The target is a Nocardia protein annotated as a ferredoxin, and the sequence used here may be one domain of it. The binder is a nanobody (VHH), and its site comprises two helical stretches of the target and the adjoining loops, including the C-terminal tail.

Target sequence: MTDLTIQNAINHLLGCHRRCEHQITESLGRGGEHATARHVQTLRDCSELCRVAGDMLDRNSEWDSRVCELTARVCTDTAERCDRLGETACASVCRAAAEACHAFVSAAAV

Starting nanobody: EVQLVESGGGVVQPGRSLRLSCAASGFTFSDYFMHWVRQAPGKGLEWIGNIGTLGMTGYNPSLKSLVTISRDDSTNTLYLQMNSLRAEDTAIYYCARPKGPRKPISGISALAYWGKGTLVTVSS

The predicted pose of the binder on its target:
Amino acid sequence: MTDLTIQNAINHLLGCHRRCEHQITESLGRGGEHATARHVQTLRDCSELCRVAGDMLDRNSEWDSRVCELTARVCTDTAERCDRLGETACASVCRAAAEACHAFVSAAAV
Amino acid sequence: EVQLVESGGGVVQPGRSLRLSCAASGFTFSDYFMHWVRQAPGKGLEWIGNIGTLGMTGYNPSLKSLVTISRDDSTNTLYLQMNSLRAEDTAIYYCARPKGPRKPISGISALAYWGKGTLVTVSS
């Protein structure tokens, strides 16, 4: 596994965490369907998992591959929800984090 | 008493598809990432891909468009679907399991339990 693959995953996860936190504020400010409890909770869950996954990768946790598997699924779902609401910057960042998790898990096996 | 038994190999013509199976026993299959690896005649081991406990797959980039890995936890079976087979896909195909359930260890050498393999020959 290359050091770049691990660093790339950490960078995307922490970037996704920060973007989701920022998106919560933007979405609450817009109101309406952006500010539903369901959507805000989706962004919060993704934000929290991304932060935890990034931290676990940083310390080479025994659980890093399994947390990345879960985080990738949540990021993909969050991206789809953000796209439906036109929150395309957040959607793009979430997809990049999910892809980075896939790359990490594949590289960890090799 | 971990056992992995591959099946479904044989002779196939180029361009055809083939599905390999790996029957697992002696451990809690649903707790483990599972892997496929192949070895062409006279060549080293080549990692094909893996599948996680929630179904997330990872693939060798050179093989990504040709293979699909799936699992059925109710029957303890791992699958490899191969499409558009070519002569260079002739190999012994192995399923393998890492040592522990929590994290795959880096590299093919970290796969602790292997089946005997099933031979796939792509020949006209």

All structures and binding outcomes are computational predictions, and none has been measured. Residues are numbered sequentially along each chain, not by an antibody scheme.

In the starting design, CDR2 directs backbone hydrogen bonds at target Glu69, CDR3 forms salt bridges with target Glu62 and Asp64, and framework Trp47 rests on the tail. Each mutant is made from and compared with the current lead, initially this design.

F33Y adds a hydroxyl to Phe33 in CDR1, whose ring lies against target Ser65 and Val105. The mutant is a poorer predicted binder. Its model is too uncertain to show where the hydroxyl goes or why it is unfavorable.

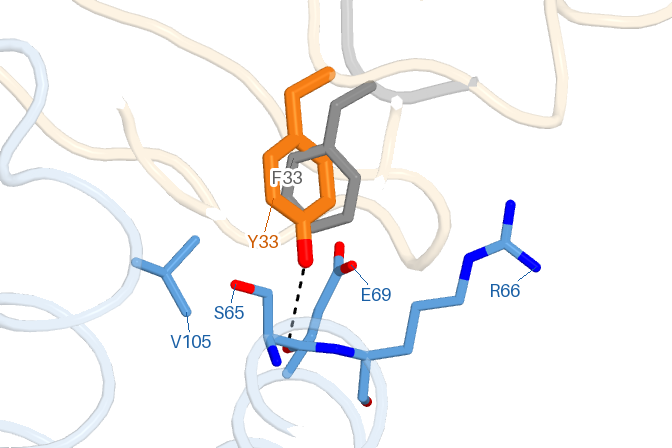
F33Y beside target Ser65, Arg66, Glu69 and Val105, with the old side chain in gray, the new one in orange and target residues in blue. Each close-up shows one of several predicted models, with close polar atoms joined by dashes; the discussion ignores those that don't recur across predictions.

G52Q places a long polar side chain in CDR2, where Gly52 only grazes target Glu69. Predicted binding is reduced, and the nanobody has no reliable placement. Glutamine may crowd the neighboring backbone that holds Glu69.

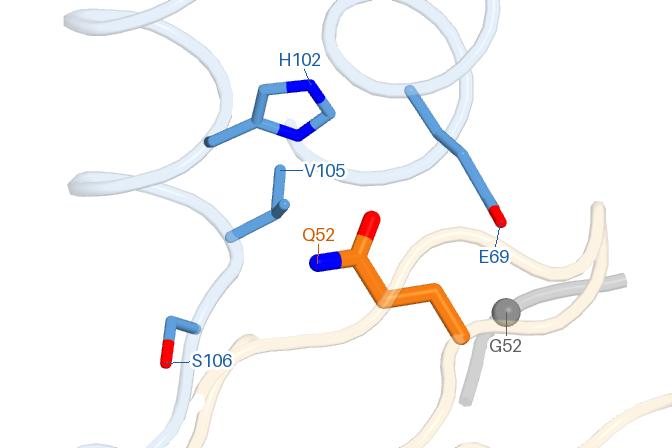
G52Q with target Glu69, His102, Val105 and Ser106.

M56V + R102L alters two loops. Met56 in CDR2 contacts target Glu69, His102 and Val105 and bonds to Glu69 through its backbone, while Arg102 in CDR3 pairs with target Glu62 and leans on Trp63. The modelled interface deteriorates, leaving no dependable contacts to examine. A shorter hydrophobic side chain or the lost positive charge could be responsible, and this mutant does not separate them.

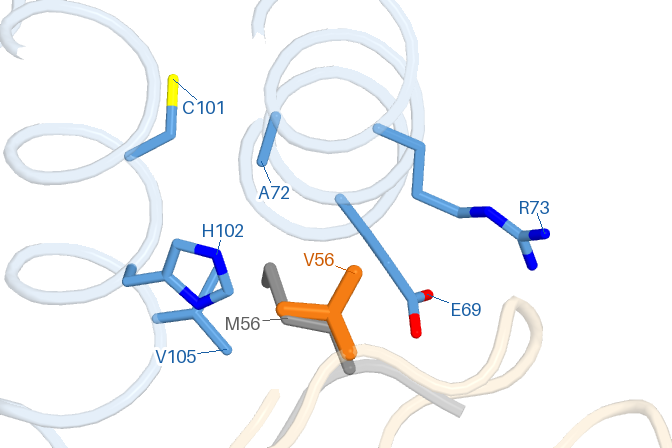
M56V with target Glu69, Ala72, Arg73, His102 and Val105.

F33T replaces the CDR1 ring that covers target Ser65 and Val105 with a small, branched side chain. This mutant is predicted to bind worse. Its geometry is uncertain, but threonine probably cannot cover the same surface.

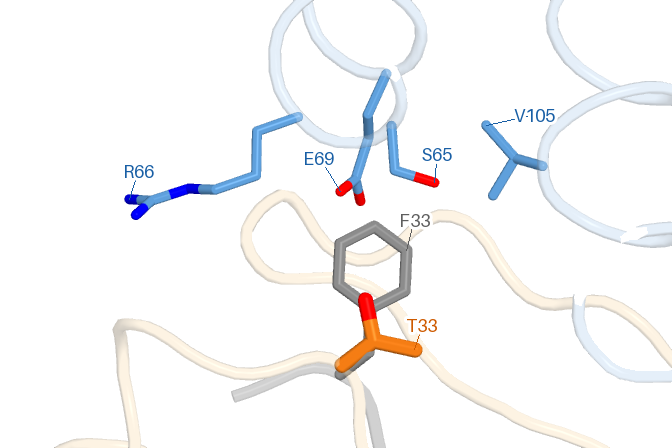
F33T with target Ser65, Arg66, Glu69 and Val105.

G52D introduces a carboxylate at Gly52, just within reach of target Glu69. Predicted binding is reduced, with no well-defined complex. Repulsion between the acids is plausible, although the loss with neutral glutamine suggests that size also matters.

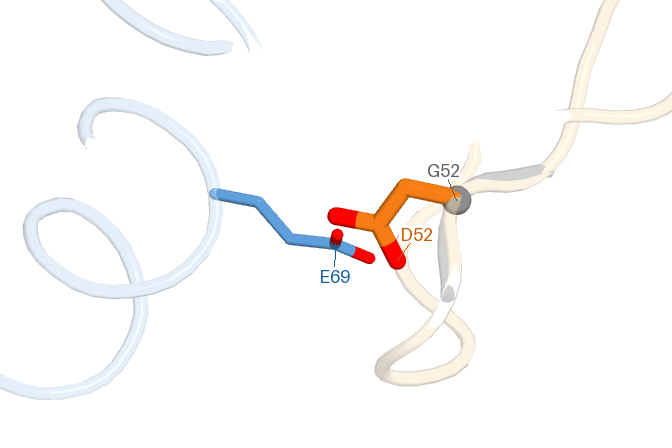
G52D laid onto the earlier design's pose, beside target Glu69.

T53L removes the hydroxyl of Thr53, a CDR2 residue that hydrogen-bonds to target Glu69 through both side chain and backbone. The modelled interface improves greatly, and the mutant becomes the current lead. Leu53 keeps the backbone bond and lies against target Arg66, which binder Leu54 now also contacts. In CDR3, the Arg102 backbone gains a bond to target Ser65, and Pro104 meets target Phe104. Nonpolar contact along the Arg66 side chain, together with these adjustments, appears to outweigh the lost hydroxyl bond and the contacts that Trp47 and Leu54 give up with target Ser106 and Leu70, respectively.

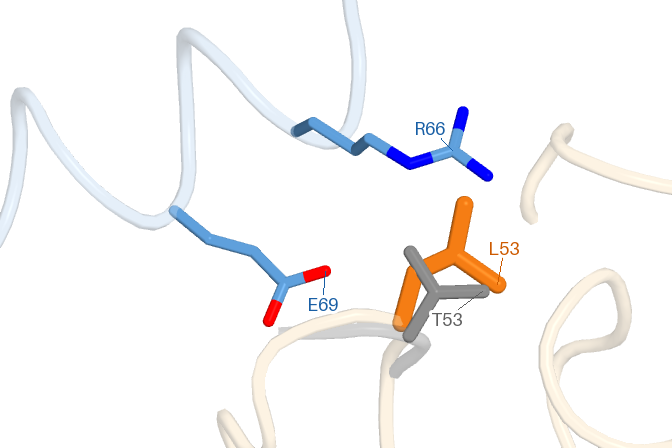
T53L with target Arg66 and Glu69, the old binder laid onto the new pose.

M56I exchanges the flexible methionine lying across target Glu69, His102 and Val105 for a branched residue of similar size. The result is a much poorer predicted binder that cannot be placed with confidence. Hydrophobicity alone seems insufficient, and the site may need methionine's reach and unbranched shape.

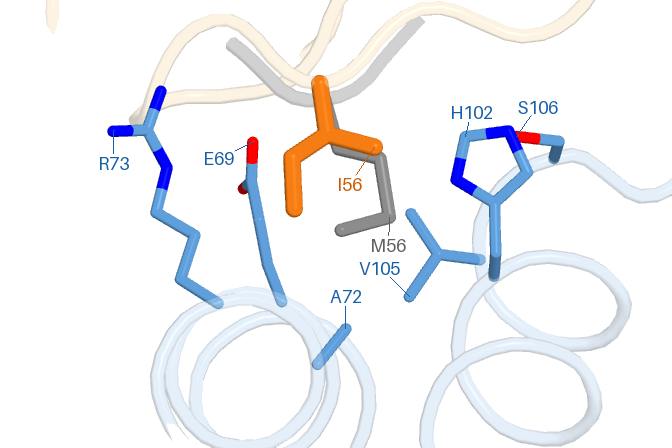
M56I with target Glu69, Ala72, Arg73, His102 and Val105.

G52A adds a methyl group where Gly52 makes marginal contact with target Glu69. Predicted binding is improved, and the change joins T53L in the current lead. Ala52 now sits against Glu69. Given the earlier results with glutamine and aspartate, this suggests a small gap that admits a methyl group but not a larger polar one.

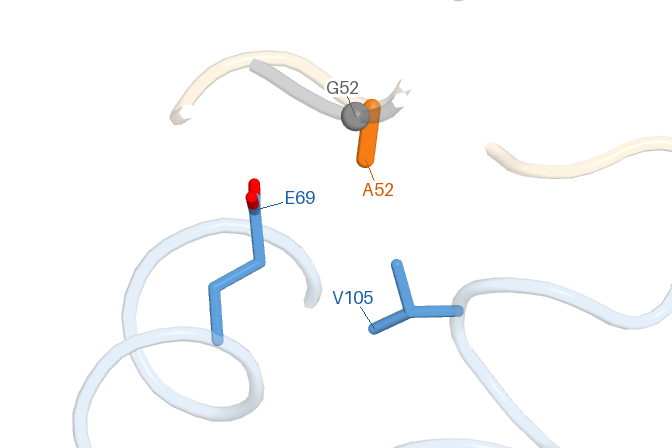
G52A with target Glu69 and Val105.

L53G removes the side chain that rests on target Arg66, at a position whose backbone bonds to target Glu69. Predicted binding is sharply reduced. Gly53 retains the backbone bond but loses the Arg66 contact, and binder Pro104 loses a contact with target Met1. The leucine side chain itself therefore seems important, though glycine may also loosen the loop.

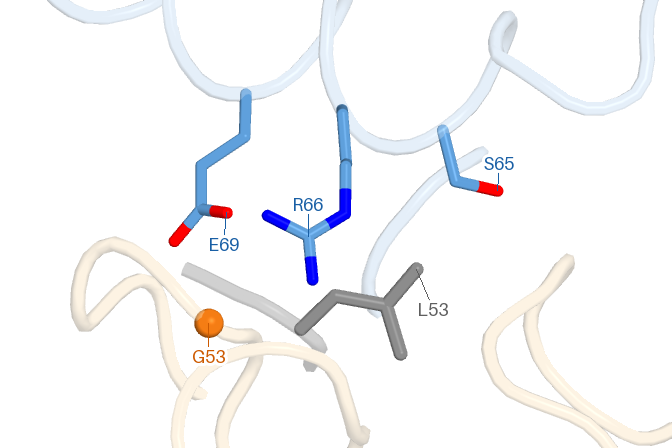
L53G with target Ser65, Arg66 and Glu69.

S106P changes the nanobody's Ser106 in CDR3, which touches target Met1 and hydrogen-bonds to its backbone. Predicted binding is essentially unchanged, and the current lead keeps serine. Proline only brushes target Met1 and Ala107, so the bond to the target's N-terminus probably contributes little.

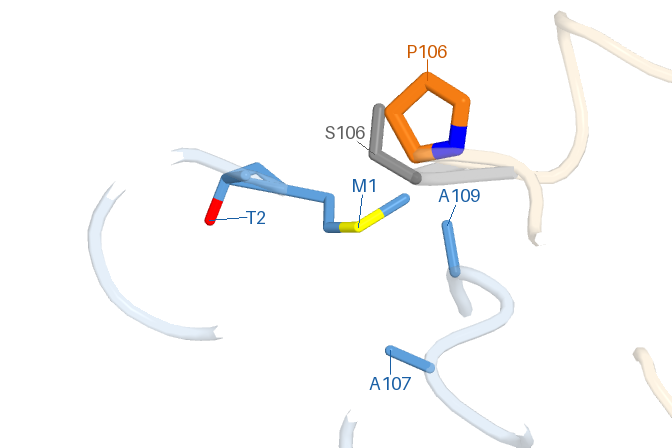
S106P with target Met1, Thr2, Ala107 and Ala109.

K103I puts a hydrophobic residue in place of Lys103 in CDR3, which forms a salt bridge with target Asp64 and hydrogen bonds to Asn60 and the Ser61 backbone. The mutant is predicted to bind far worse. No trustworthy arrangement emerges, but isoleucine can make none of these side-chain bonds, which likely explains the loss.

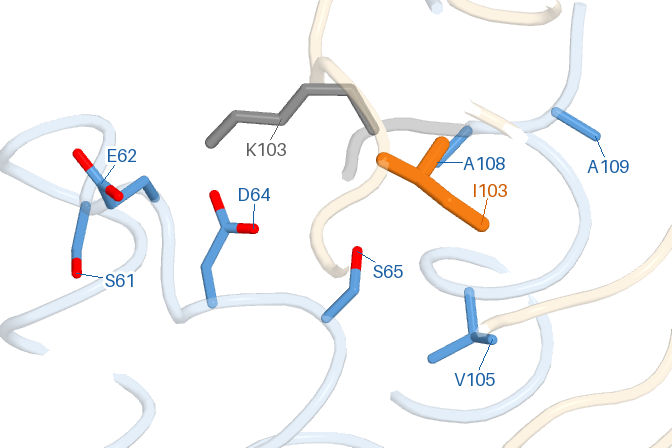
K103I with target Ser61, Glu62, Asp64 and Ser65.

L53R brings a positive charge to the position where leucine lies against target Arg66 and bonds to Glu69 through its backbone. The modelled interface deteriorates severely, and the new contacts are uncertain. Although Glu69 is nearby, arginine presumably trades a favorable nonpolar contact for repulsion from Arg66.

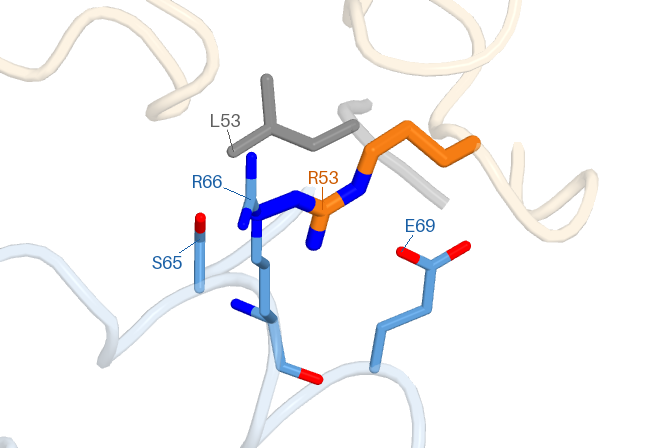
L53R with target Ser65, Arg66 and Glu69.

F33Y + G107K combines changes in CDR1 and CDR3. In the current lead, Phe33 contacts target Ser65 and Val105, and Gly107 lightly touches target Ala109. The double mutant is a better predicted binder, and both changes are carried forward. Tyr33 preserves the ring contacts and adds hydrogen bonds to Ser65 and the Val105 backbone, whereas Lys107 only skims target Ala109 and Val110. Binder Asn50 gains a bond to the target Ala107 backbone, and binder Ser106 and Ile108 pair backbone to backbone with Val110. A salt bridge from binder Asp31 to target Arg66 is lost, as is the Arg102 backbone bond to Ser65. Since F33Y alone reduces predicted binding in the starting design, its effect may depend on Lys107 or the altered CDR2, and neither change can be credited separately.

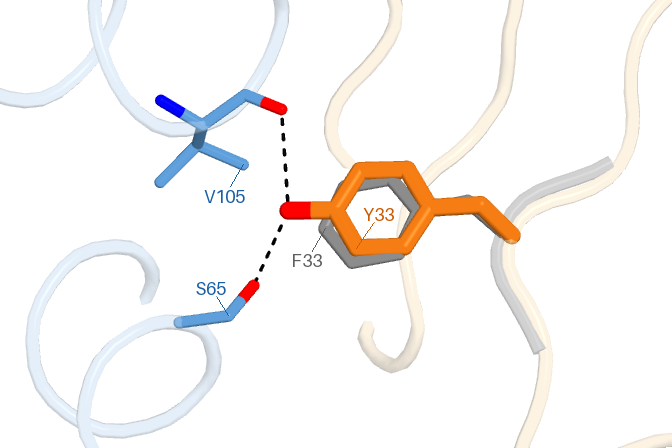
F33Y with target Ser65 and Val105.

K107I replaces the lysine at the edge of target Ala109 and Val110 with a branched hydrophobic residue. Predicted binding is reduced. Isoleucine touches the same residues just as lightly, so direct contacts do not explain the difference. Binder Asn50 loses its bond to target Ala107, which may indicate an indirect effect on how the tail sits.

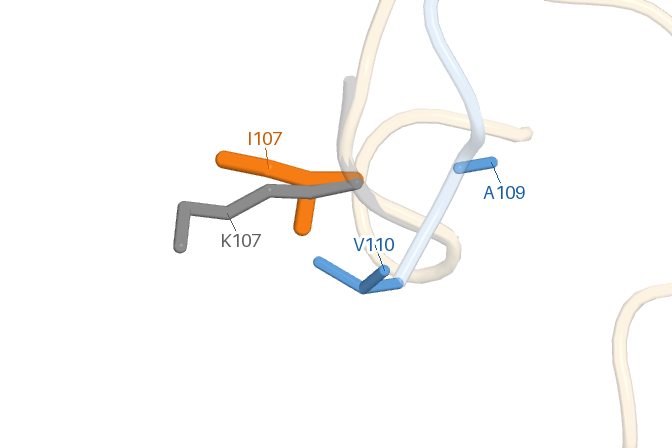
K107I with target Ala109 and Val110.

N50Q + I108F enlarges two residues facing the tail. Asn50 in CDR2 bonds to the target Ala107 backbone, while Ile108 in CDR3 contacts target Ala109 and shares a backbone bond with Val110. The mutant is predicted to bind worse. Gln50 bonds instead to the target Val105 backbone and touches target Ser106, and Phe108 hardly reaches Ala109. Both backbone bonds to Val110 disappear, as does one from binder Thr57 to target His102, although Asp31 regains its salt bridge with target Arg66. Either larger side chain could be disturbing the fit of the tail.

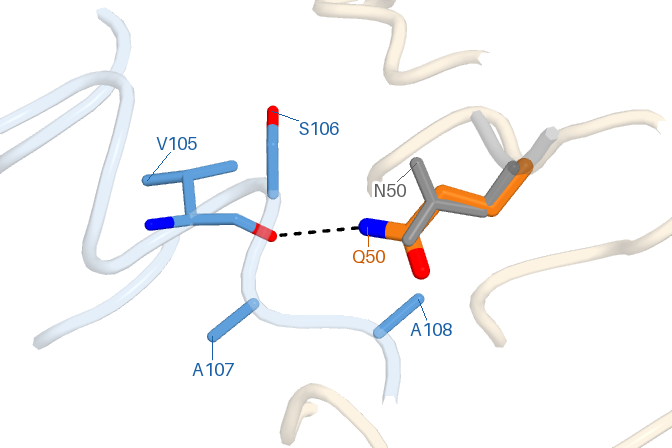
N50Q with target Val105, Ser106, Ala107 and Ala108.

S106R places a long, charged side chain at binder Ser106, which now engages target Val110 through its backbone. Predicted binding is about the same, and the change is not retained. Arg106 keeps that bond and adds a salt bridge with target Asp3, a hydrogen bond to the Phe104 backbone and contact with Ala107. The cost of ordering and desolvating an arginine may offset these additions.

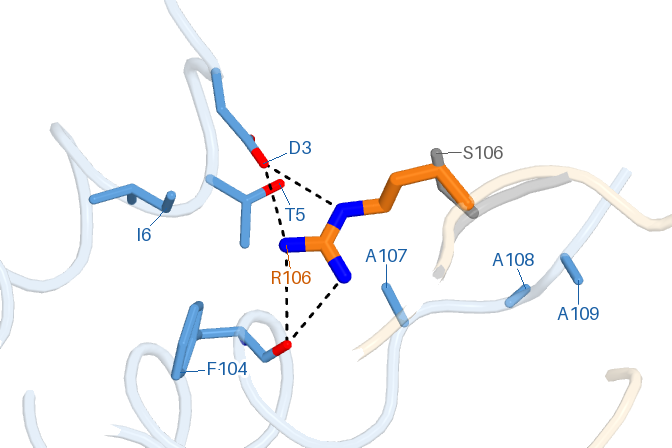
S106R with target Asp3, Phe104 and Ala107.

M56N substitutes a short amide for the methionine spanning target Glu69, His102 and Val105. Predicted binding is greatly reduced, and the model gives no reliable contacts. Together with the isoleucine result, this suggests that the position needs both length and nonpolar character.

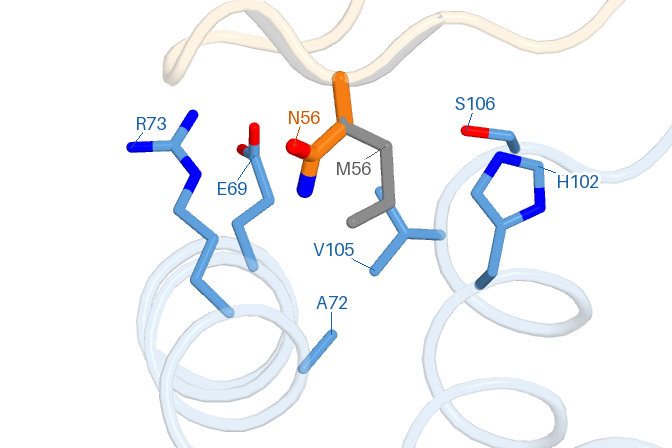
M56N laid onto the earlier design's pose, with target Glu69, Ala72, Arg73, His102 and Val105.

G58A adds a methyl group to Gly58 in CDR2, which scarcely contacts target Ser106. The mutant is a poorer predicted binder. Ala58 now rests on that serine, and binder Asp31 pairs with target Arg66. However, binder Asn50, Thr57 and Ser106 lose their hydrogen bonds to target Ala107, Ser106 and Val110, respectively. The methyl group probably prevents the close approach that these bonds require.

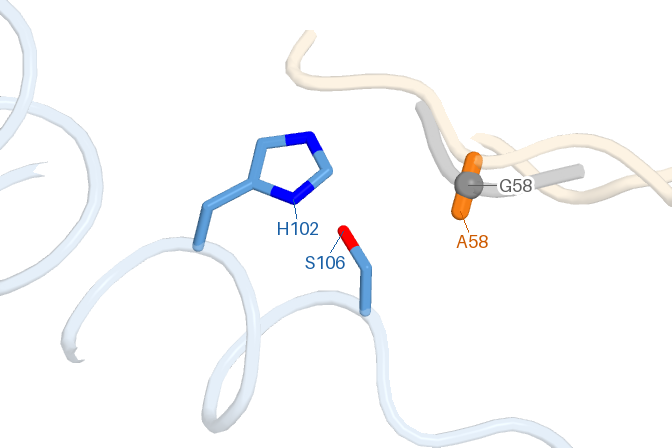
G58A with target His102 and Ser106.

The best design overall carries F33Y + G52A + T53L + G107K. It is a far better predicted binder than the starting nanobody, and its interface is modelled with confidence.

Final nanobody: EVQLVESGGGVVQPGRSLRLSCAASGFTFSDYYMHWVRQAPGKGLEWIGNIALLGMTGYNPSLKSLVTISRDDSTNTLYLQMNSLRAEDTAIYYCARPKGPRKPISKISALAYWGKGTLVTVSS

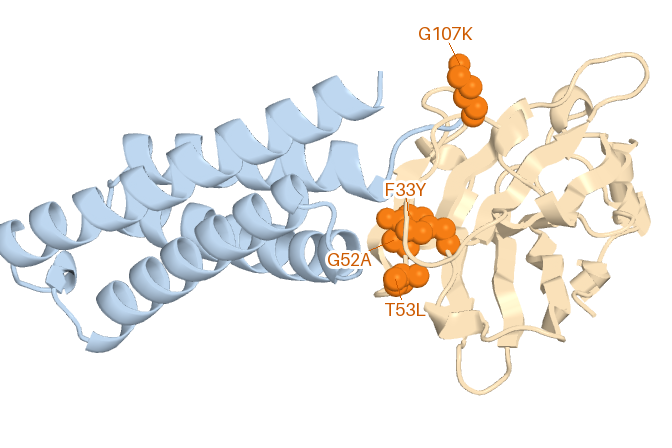
The whole final complex, with the target in pale blue, the binder in pale orange and the side chains that differ from the start as orange spheres.

Against this target, the predictions favor a CDR2 whose backbone at positions 53 to 56 hydrogen-bonds to target Glu69, supported by closely fitted nonpolar side chains. These are a small alanine at 52, a leucine at 53 against target Arg66, and a long, unbranched methionine at 56 reaching target His102 and Val105. In CDR3 they favor Lys103, whose charged tip meets target Asp64 and the adjacent loop. Binder Arg102 pairs with target Glu62, though its contribution is not tested alone.

Toward the target's C-terminus, the models favor an aromatic residue at binder position 33, with tyrosine preferred only in the combination that includes Lys107 and the altered CDR2. They also favor keeping binder Asn50, Gly58 and Ile108, an arrangement that preserves hydrogen bonds to the tail's backbone. Binder position 106 tolerates proline or arginine without predicted gain. The changes to avoid are larger polar residues at 52, glycine or arginine at 53, branched or short polar residues at 56, added bulk at 58, and isoleucine in place of lysine at 103 or 107.